Edits to a nanobody designed against a Tepidicaulis Hpt domain-containing protein

The target is an Hpt domain-containing protein from Tepidicaulis.

Target sequence: MSEDNADEILARAHAAVAALKEGYRAQLVQDIETLRACLHALEGEQTDAEAPLQELFVTSHNVKGQAGTFGYDLITSISELLCEFLRAKPALSDDVVLIVRAHVDALSLLVDHDVEGNGGELGTEVVEKLKRLQEAA

Starting nanobody, numbered sequentially along the chain: EVQLVESGGGLVQAGGSLRLSCAASGSISNIFFMGWYRQAPGKQRVVVASITSEGIAIYSNSVKGRFTISRDNAKNTVYLQMNSLKPEDTAVYYCWLKDSNFNQYWGQGTQVTVSS

All structures and binding effects described here are computed, not measured.

Round 1 applies S50D+F102M to the starting design, and predicted affinity decreases sharply. Before the edits, binder S50 in CDR2 hydrogen-bonds to target H113, while binder F102 in CDR3 rests on the target's helical residues R101, A102 and A106. The variant has no reliable pose. Burying a carboxylate or trading a flat ring for a flexible chain could each be costly, but their effects cannot be separated.

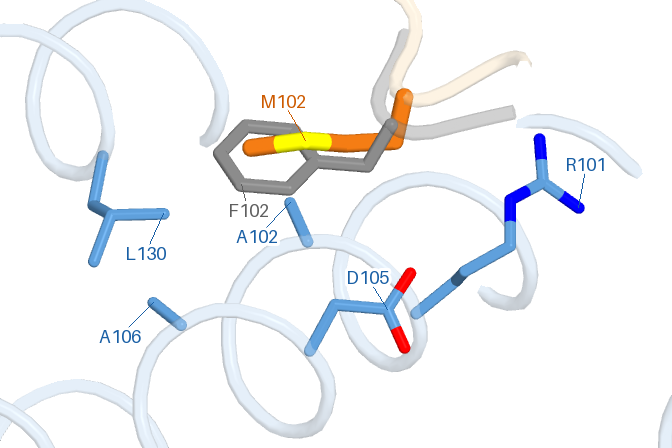
F102M beside target R101, A102 and A106, with the old side chain in gray, the new one in orange and target residues in blue. In every panel, a dashed line is a polar contact in that particular model; a bond that most other predictions lack is treated as absent in the text.

In round 2, F32P+K98Y gives a large predicted loss against the starting design, which remains the running best. Binder F32 in CDR1 originally covers target E125, V126 and K129, and binder K98 in CDR3 forms a salt bridge with target D105. Proline offers less surface and constrains the loop, while tyrosine cannot supply the positive charge. Either may be why the variant cannot be placed with confidence.

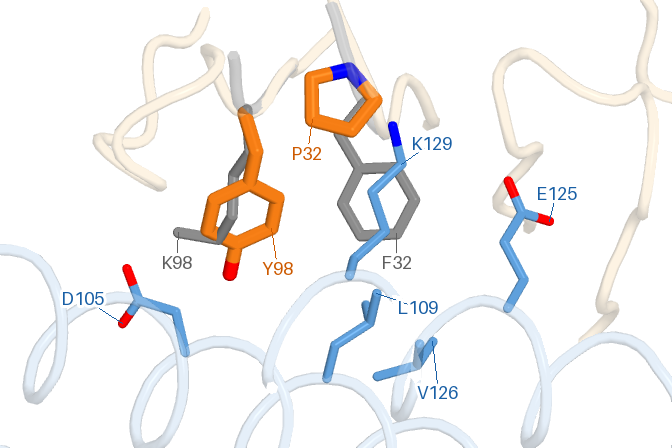
F32P+K98Y laid onto the earlier pose, near target D105, E125, V126 and K129.

Round 3 tests S50W alone, which is predicted to destabilize the complex greatly. The serine sits against target H113 and hydrogen-bonds to it, whereas no dependable arrangement emerges for tryptophan. The likely reading is that this site has room for a small hydroxyl group but not for a bulky indole.

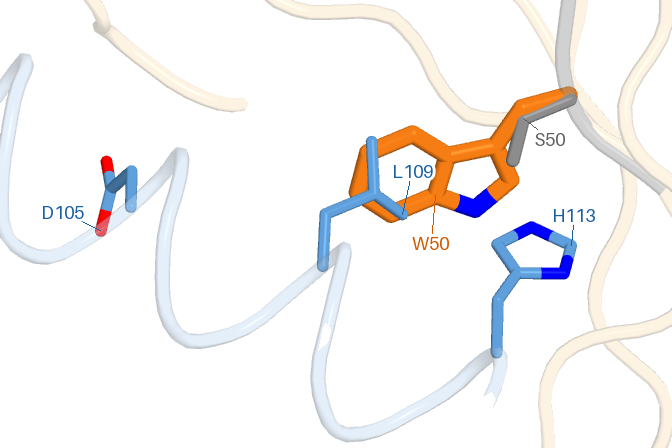
S50W superimposed on the earlier pose, with target D105, L109 and H113.

The pair in round 4, T52K+N101E, is expected to reduce affinity severely. Binder T52 in CDR2 hydrogen-bonds to target E125. Binder N101 in CDR3 touches target L98 and makes a backbone hydrogen bond with target R101. Lysine might seem a good partner for E125, but its long chain may not fit where threonine does. The variant's pose is uncertain, and the glutamate could also be responsible.

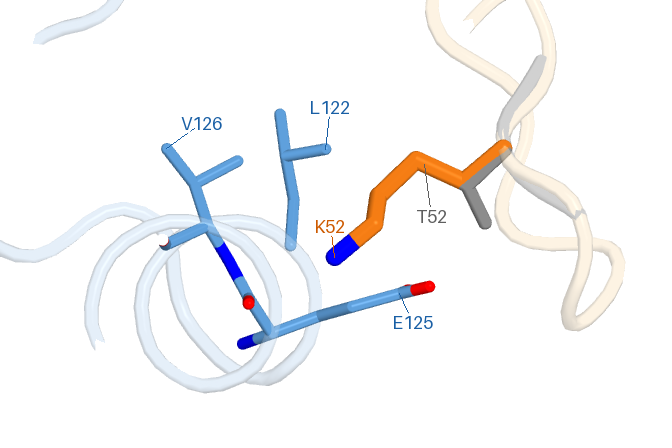
T52K laid onto the earlier pose, beside target L122, E125 and V126.

With I56L+F102L in round 5, predicted affinity decreases. In the running best, binder I56 in CDR2 lies against target E121 and L122, and binder F102 against the helix bearing target A102 and A106. Both replacements are hydrophobic, yet the variant yields no trustworthy pose. This suggests that nonpolar character alone is insufficient at one or both positions.

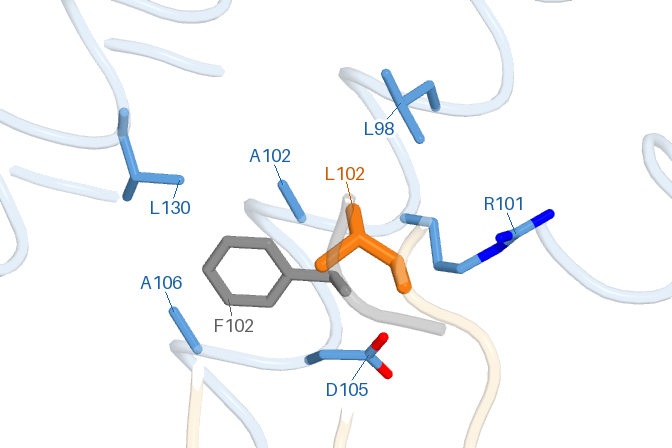
F102L among target L98, R101, A102 and A106.

Round 6 makes the CDR1 edit F33I, and the result is a predicted loss. Binder F33 spans target L109 and L122, a nonpolar patch on the helical surface. Contacts for the isoleucine cannot be assigned reliably, but a shorter, branched side chain may be unable to reach across both leucines as the ring does.

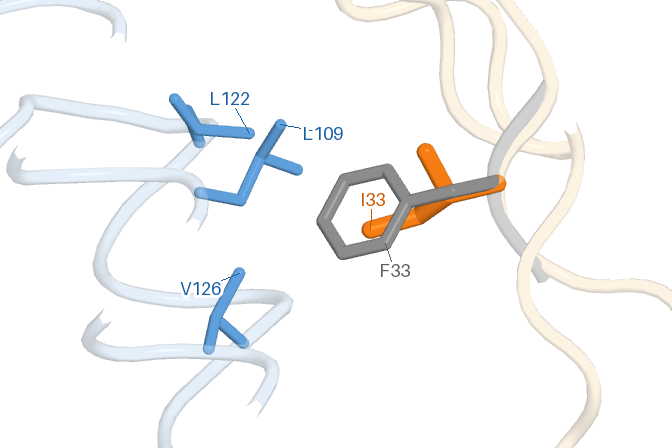
F33I overlaid on the earlier pose, with target L109, L122 and V126.

In round 7, F33K+K98I is predicted to destabilize the complex severely, so the starting design is again retained. The edits put a charge where binder F33 meets target L109 and L122, and remove the charge that pairs binder K98 with target D105. Each appears mismatched to its patch, although the variant has no credible pose and neither edit is isolated.

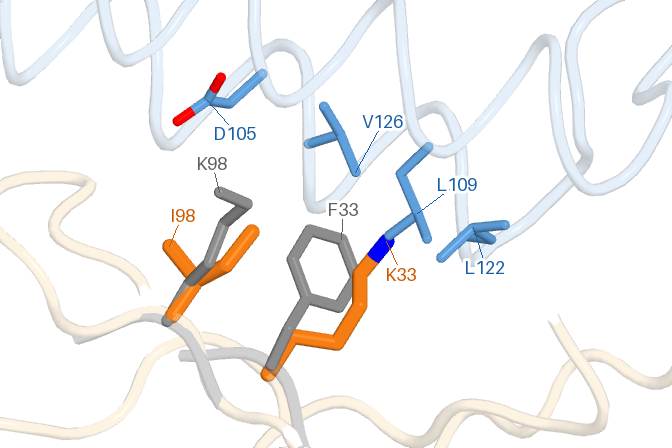
F33K+K98I laid onto the earlier pose, near target D105, L109 and L122.

Round 8 introduces E54D+N103W, and predicted affinity increases. In CDR3, binder N103 gives up a hydrogen bond to target R101, and W103 rests against that arginine instead, a partnership that often suits an indole ring. In CDR2, binder D54 still touches target E125, so the like charges stay close. Elsewhere, binder Y37 gains packing against target D112, while binder F32 loses touch with target V126. The gain cannot be assigned to either edit alone, and both are carried forward in the new running best.

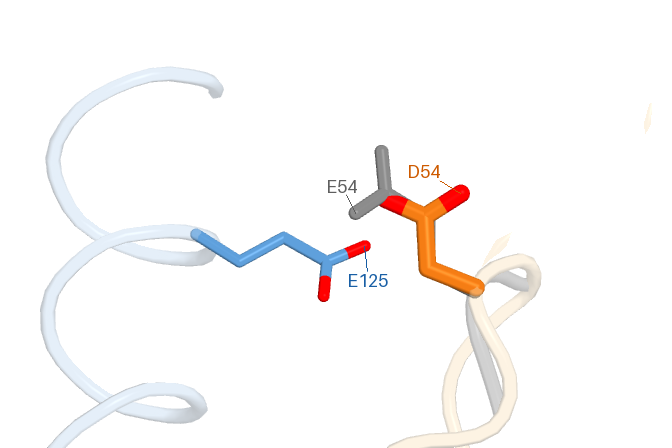
E54D next to target E125.

Against this design, N101F+W103D in round 9 brings a large predicted loss. Binder N101 only grazes target L98 and R101 at this stage, and phenylalanine makes fuller contact with the leucine. Binder D103 forms a salt bridge with target R101 in place of the tryptophan contact. However, packing is lost between binder Y37 and target D112, and between binder F102 and target L133. A possibly exposed ion pair may not repay the surface given up, though F101 may contribute to the loss.

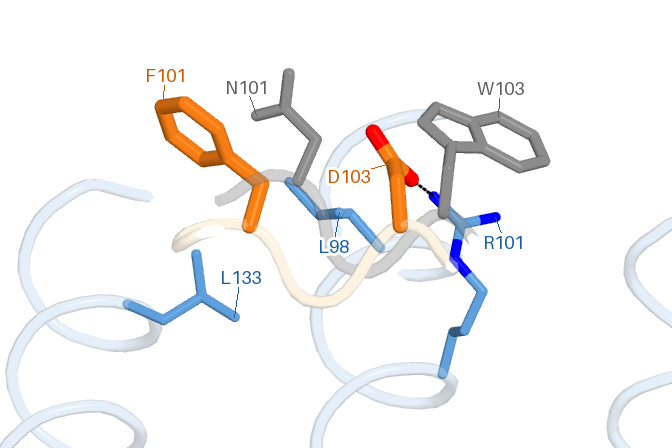
N101F+W103D with target L98, R101 and L133.

Round 10 tries F32E, which is expected to reduce affinity. The binder's ring lies across target E125 and K129, whereas the glutamate forms a salt bridge with K129. Binder Y37 and F102 again lose their packing against target D112 and L133, respectively. Covering the aliphatic stems of charged residues seems more useful here than pairing with one of their charges, and nearby target E125 may also repel the new acid.

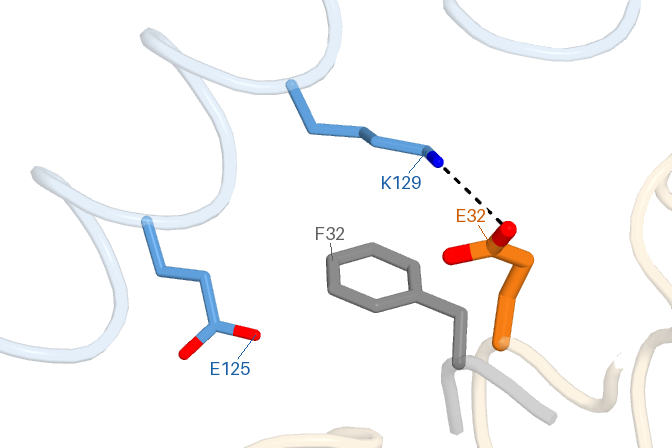
F32E beside target E125 and K129.

Predicted affinity decreases steeply with F32Y in round 11. Tyrosine retains the ring that meets target E125 and K129 and adds only a hydroxyl, yet the complex is no longer modelled with confidence. The contacts do not explain so large an effect.

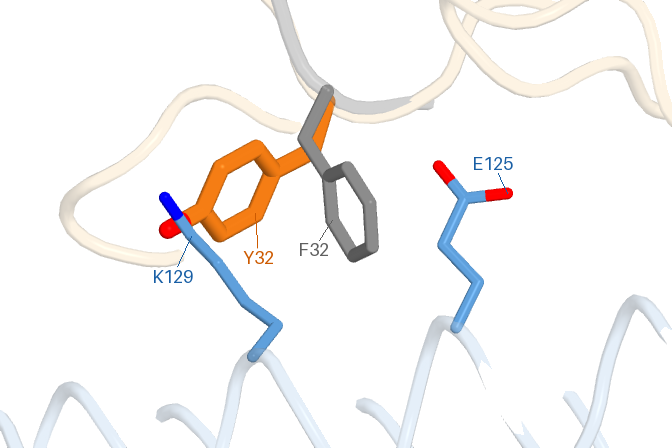
F32Y superimposed on the earlier pose, with target E125 and K129.

Round 12, F32G+S50L, is predicted to destabilize the complex strongly. Glycine removes the binder ring that covers target E125 and K129, and leucine replaces the serine hydroxyl at target H113 with nonpolar bulk. No reliable pose results. The individual effects are unresolved, but the outcome agrees with the earlier single edits at both positions.

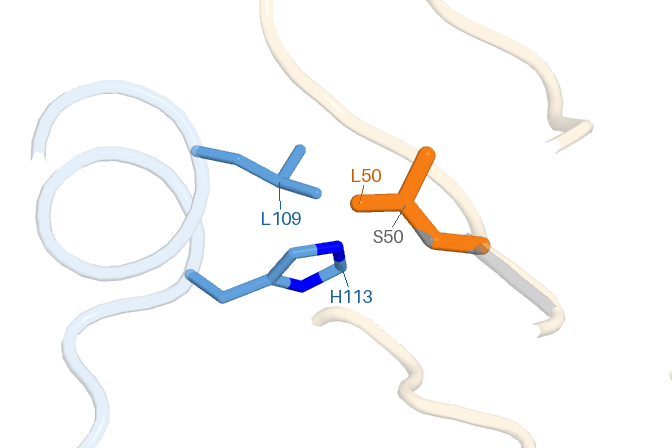
S50L laid onto the earlier pose, beside target L109 and H113.

In round 13, T52I+I58T produces a large predicted loss. The edits exchange polar and nonpolar side chains within the binder's CDR2, where T52 hydrogen-bonds to target E125 and I58 leans on target H113 and L122. The variant's placement is uncertain, but an isoleucine side chain cannot make that bond, and threonine offers less nonpolar surface. Either change could account for the result.

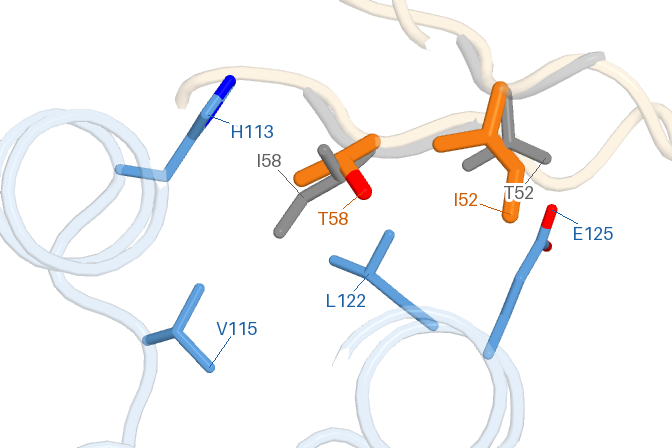
T52I+I58T overlaid on the earlier pose, with target H113, V115, L122 and E125.

Round 14 makes the single edit I56N, and predicted affinity increases greatly. Binder I56 touches target E121, L122 and E125 in the running best. Asparagine keeps the contacts with E121 and L122 and hydrogen-bonds to E125. Binder S53 also gains a hydrogen bond to target E125, binder T52 reaches target L122, and binder F32 regains target V126. An amide of similar size probably helps satisfy the carboxylate, as neither isoleucine nor leucine can, and lets the loop settle around it. I56N joins E54D+N103W in the running best.

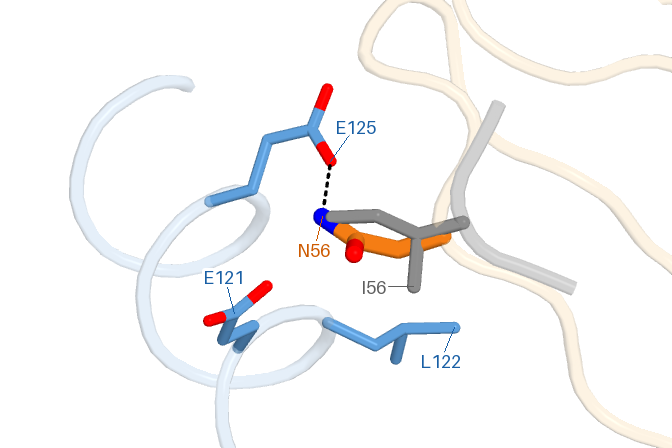
I56N with target E121, L122 and E125.

D54H, in round 15, leaves predicted affinity essentially unchanged and is not kept. Binder H54 preserves the packing and backbone hydrogen bond with target E125, adds a further hydrogen bond to it, and removes the pairing of like charges. These contacts look favorable and do not explain the flat outcome. Solvent may already screen much of the repulsion.

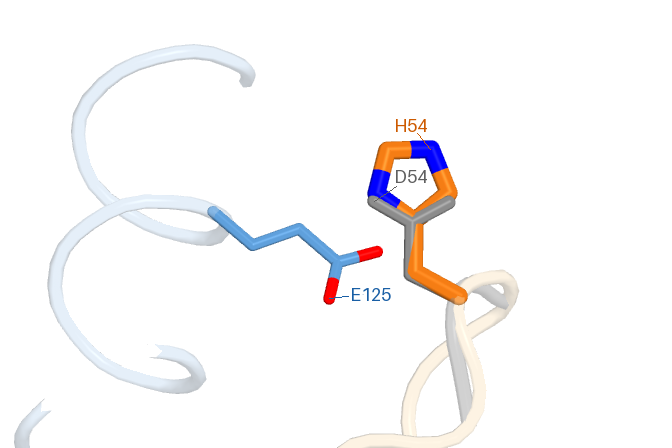
D54H next to target E125.

Round 16 tests S53L, with no clear predicted gain or loss, and the running best stands. Binder S53 hydrogen-bonds to target E125, whereas leucine only brushes it. That bond appears dispensable, perhaps because neighboring CDR2 residues also engage the glutamate.

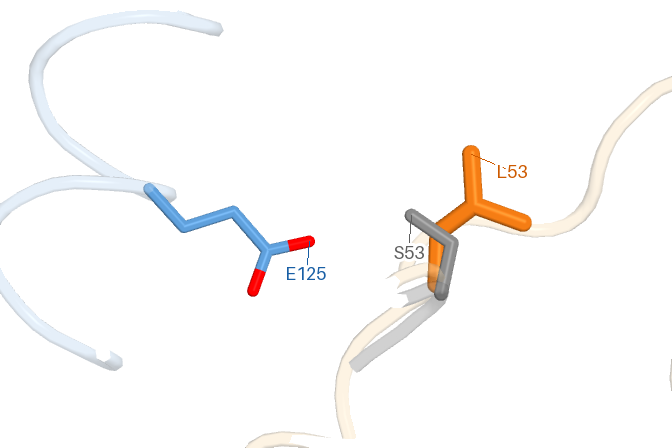
S53L beside target E125.

The best design overall is that of round 14, carrying E54D+I56N+N103W. It has a confidently modelled interface and a large predicted gain in affinity over the start.

Final sequence: EVQLVESGGGLVQAGGSLRLSCAASGSISNIFFMGWYRQAPGKQRVVVASITSDGNAIYSNSVKGRFTISRDNAKNTVYLQMNSLKPEDTAVYYCWLKDSNFWQYWGQGTQVTVSS

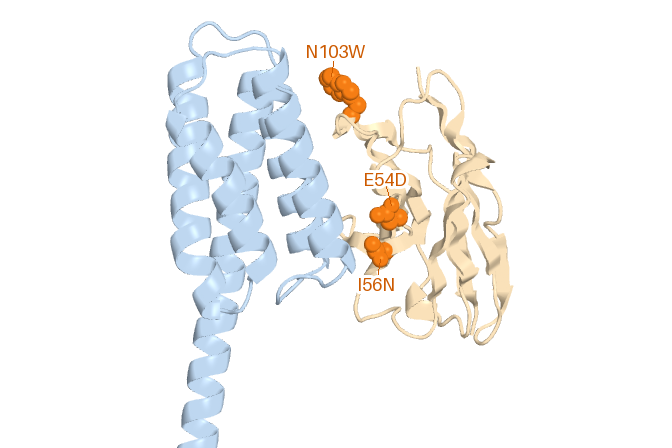
The whole final complex, with the target in pale blue, the binder in pale orange and the side chains changed by E54D+I56N+N103W as orange spheres.

The predictions favor a binder that meets target E125 with compact hydrogen-bond donors. Binder N56 has the clearest support, and T52 is best retained, although it is changed only in paired edits. Binder positions 53 and 54 are more permissive, accepting leucine and histidine, respectively. At target H113, the small, polar binder S50 is preferred, with the nonpolar I58 alongside.

Elsewhere, the predictions favor aromatic rings on the target's helices: binder F32 over target E125, V126 and K129, and binder F33 over target L109 and V126. Paired edits lend weaker support to binder F102 and W103 around target R101, and to the positive binder K98 opposite target D105. Binder Y37, V47 and W96 extend the interface over target L109, D112 and H113 but are untested. Changes to avoid are bulk at binder position 50, loss of the rings, and even tyrosine at position 32. Trading a ring for a salt bridge also accompanies a predicted loss wherever that exchange is seen.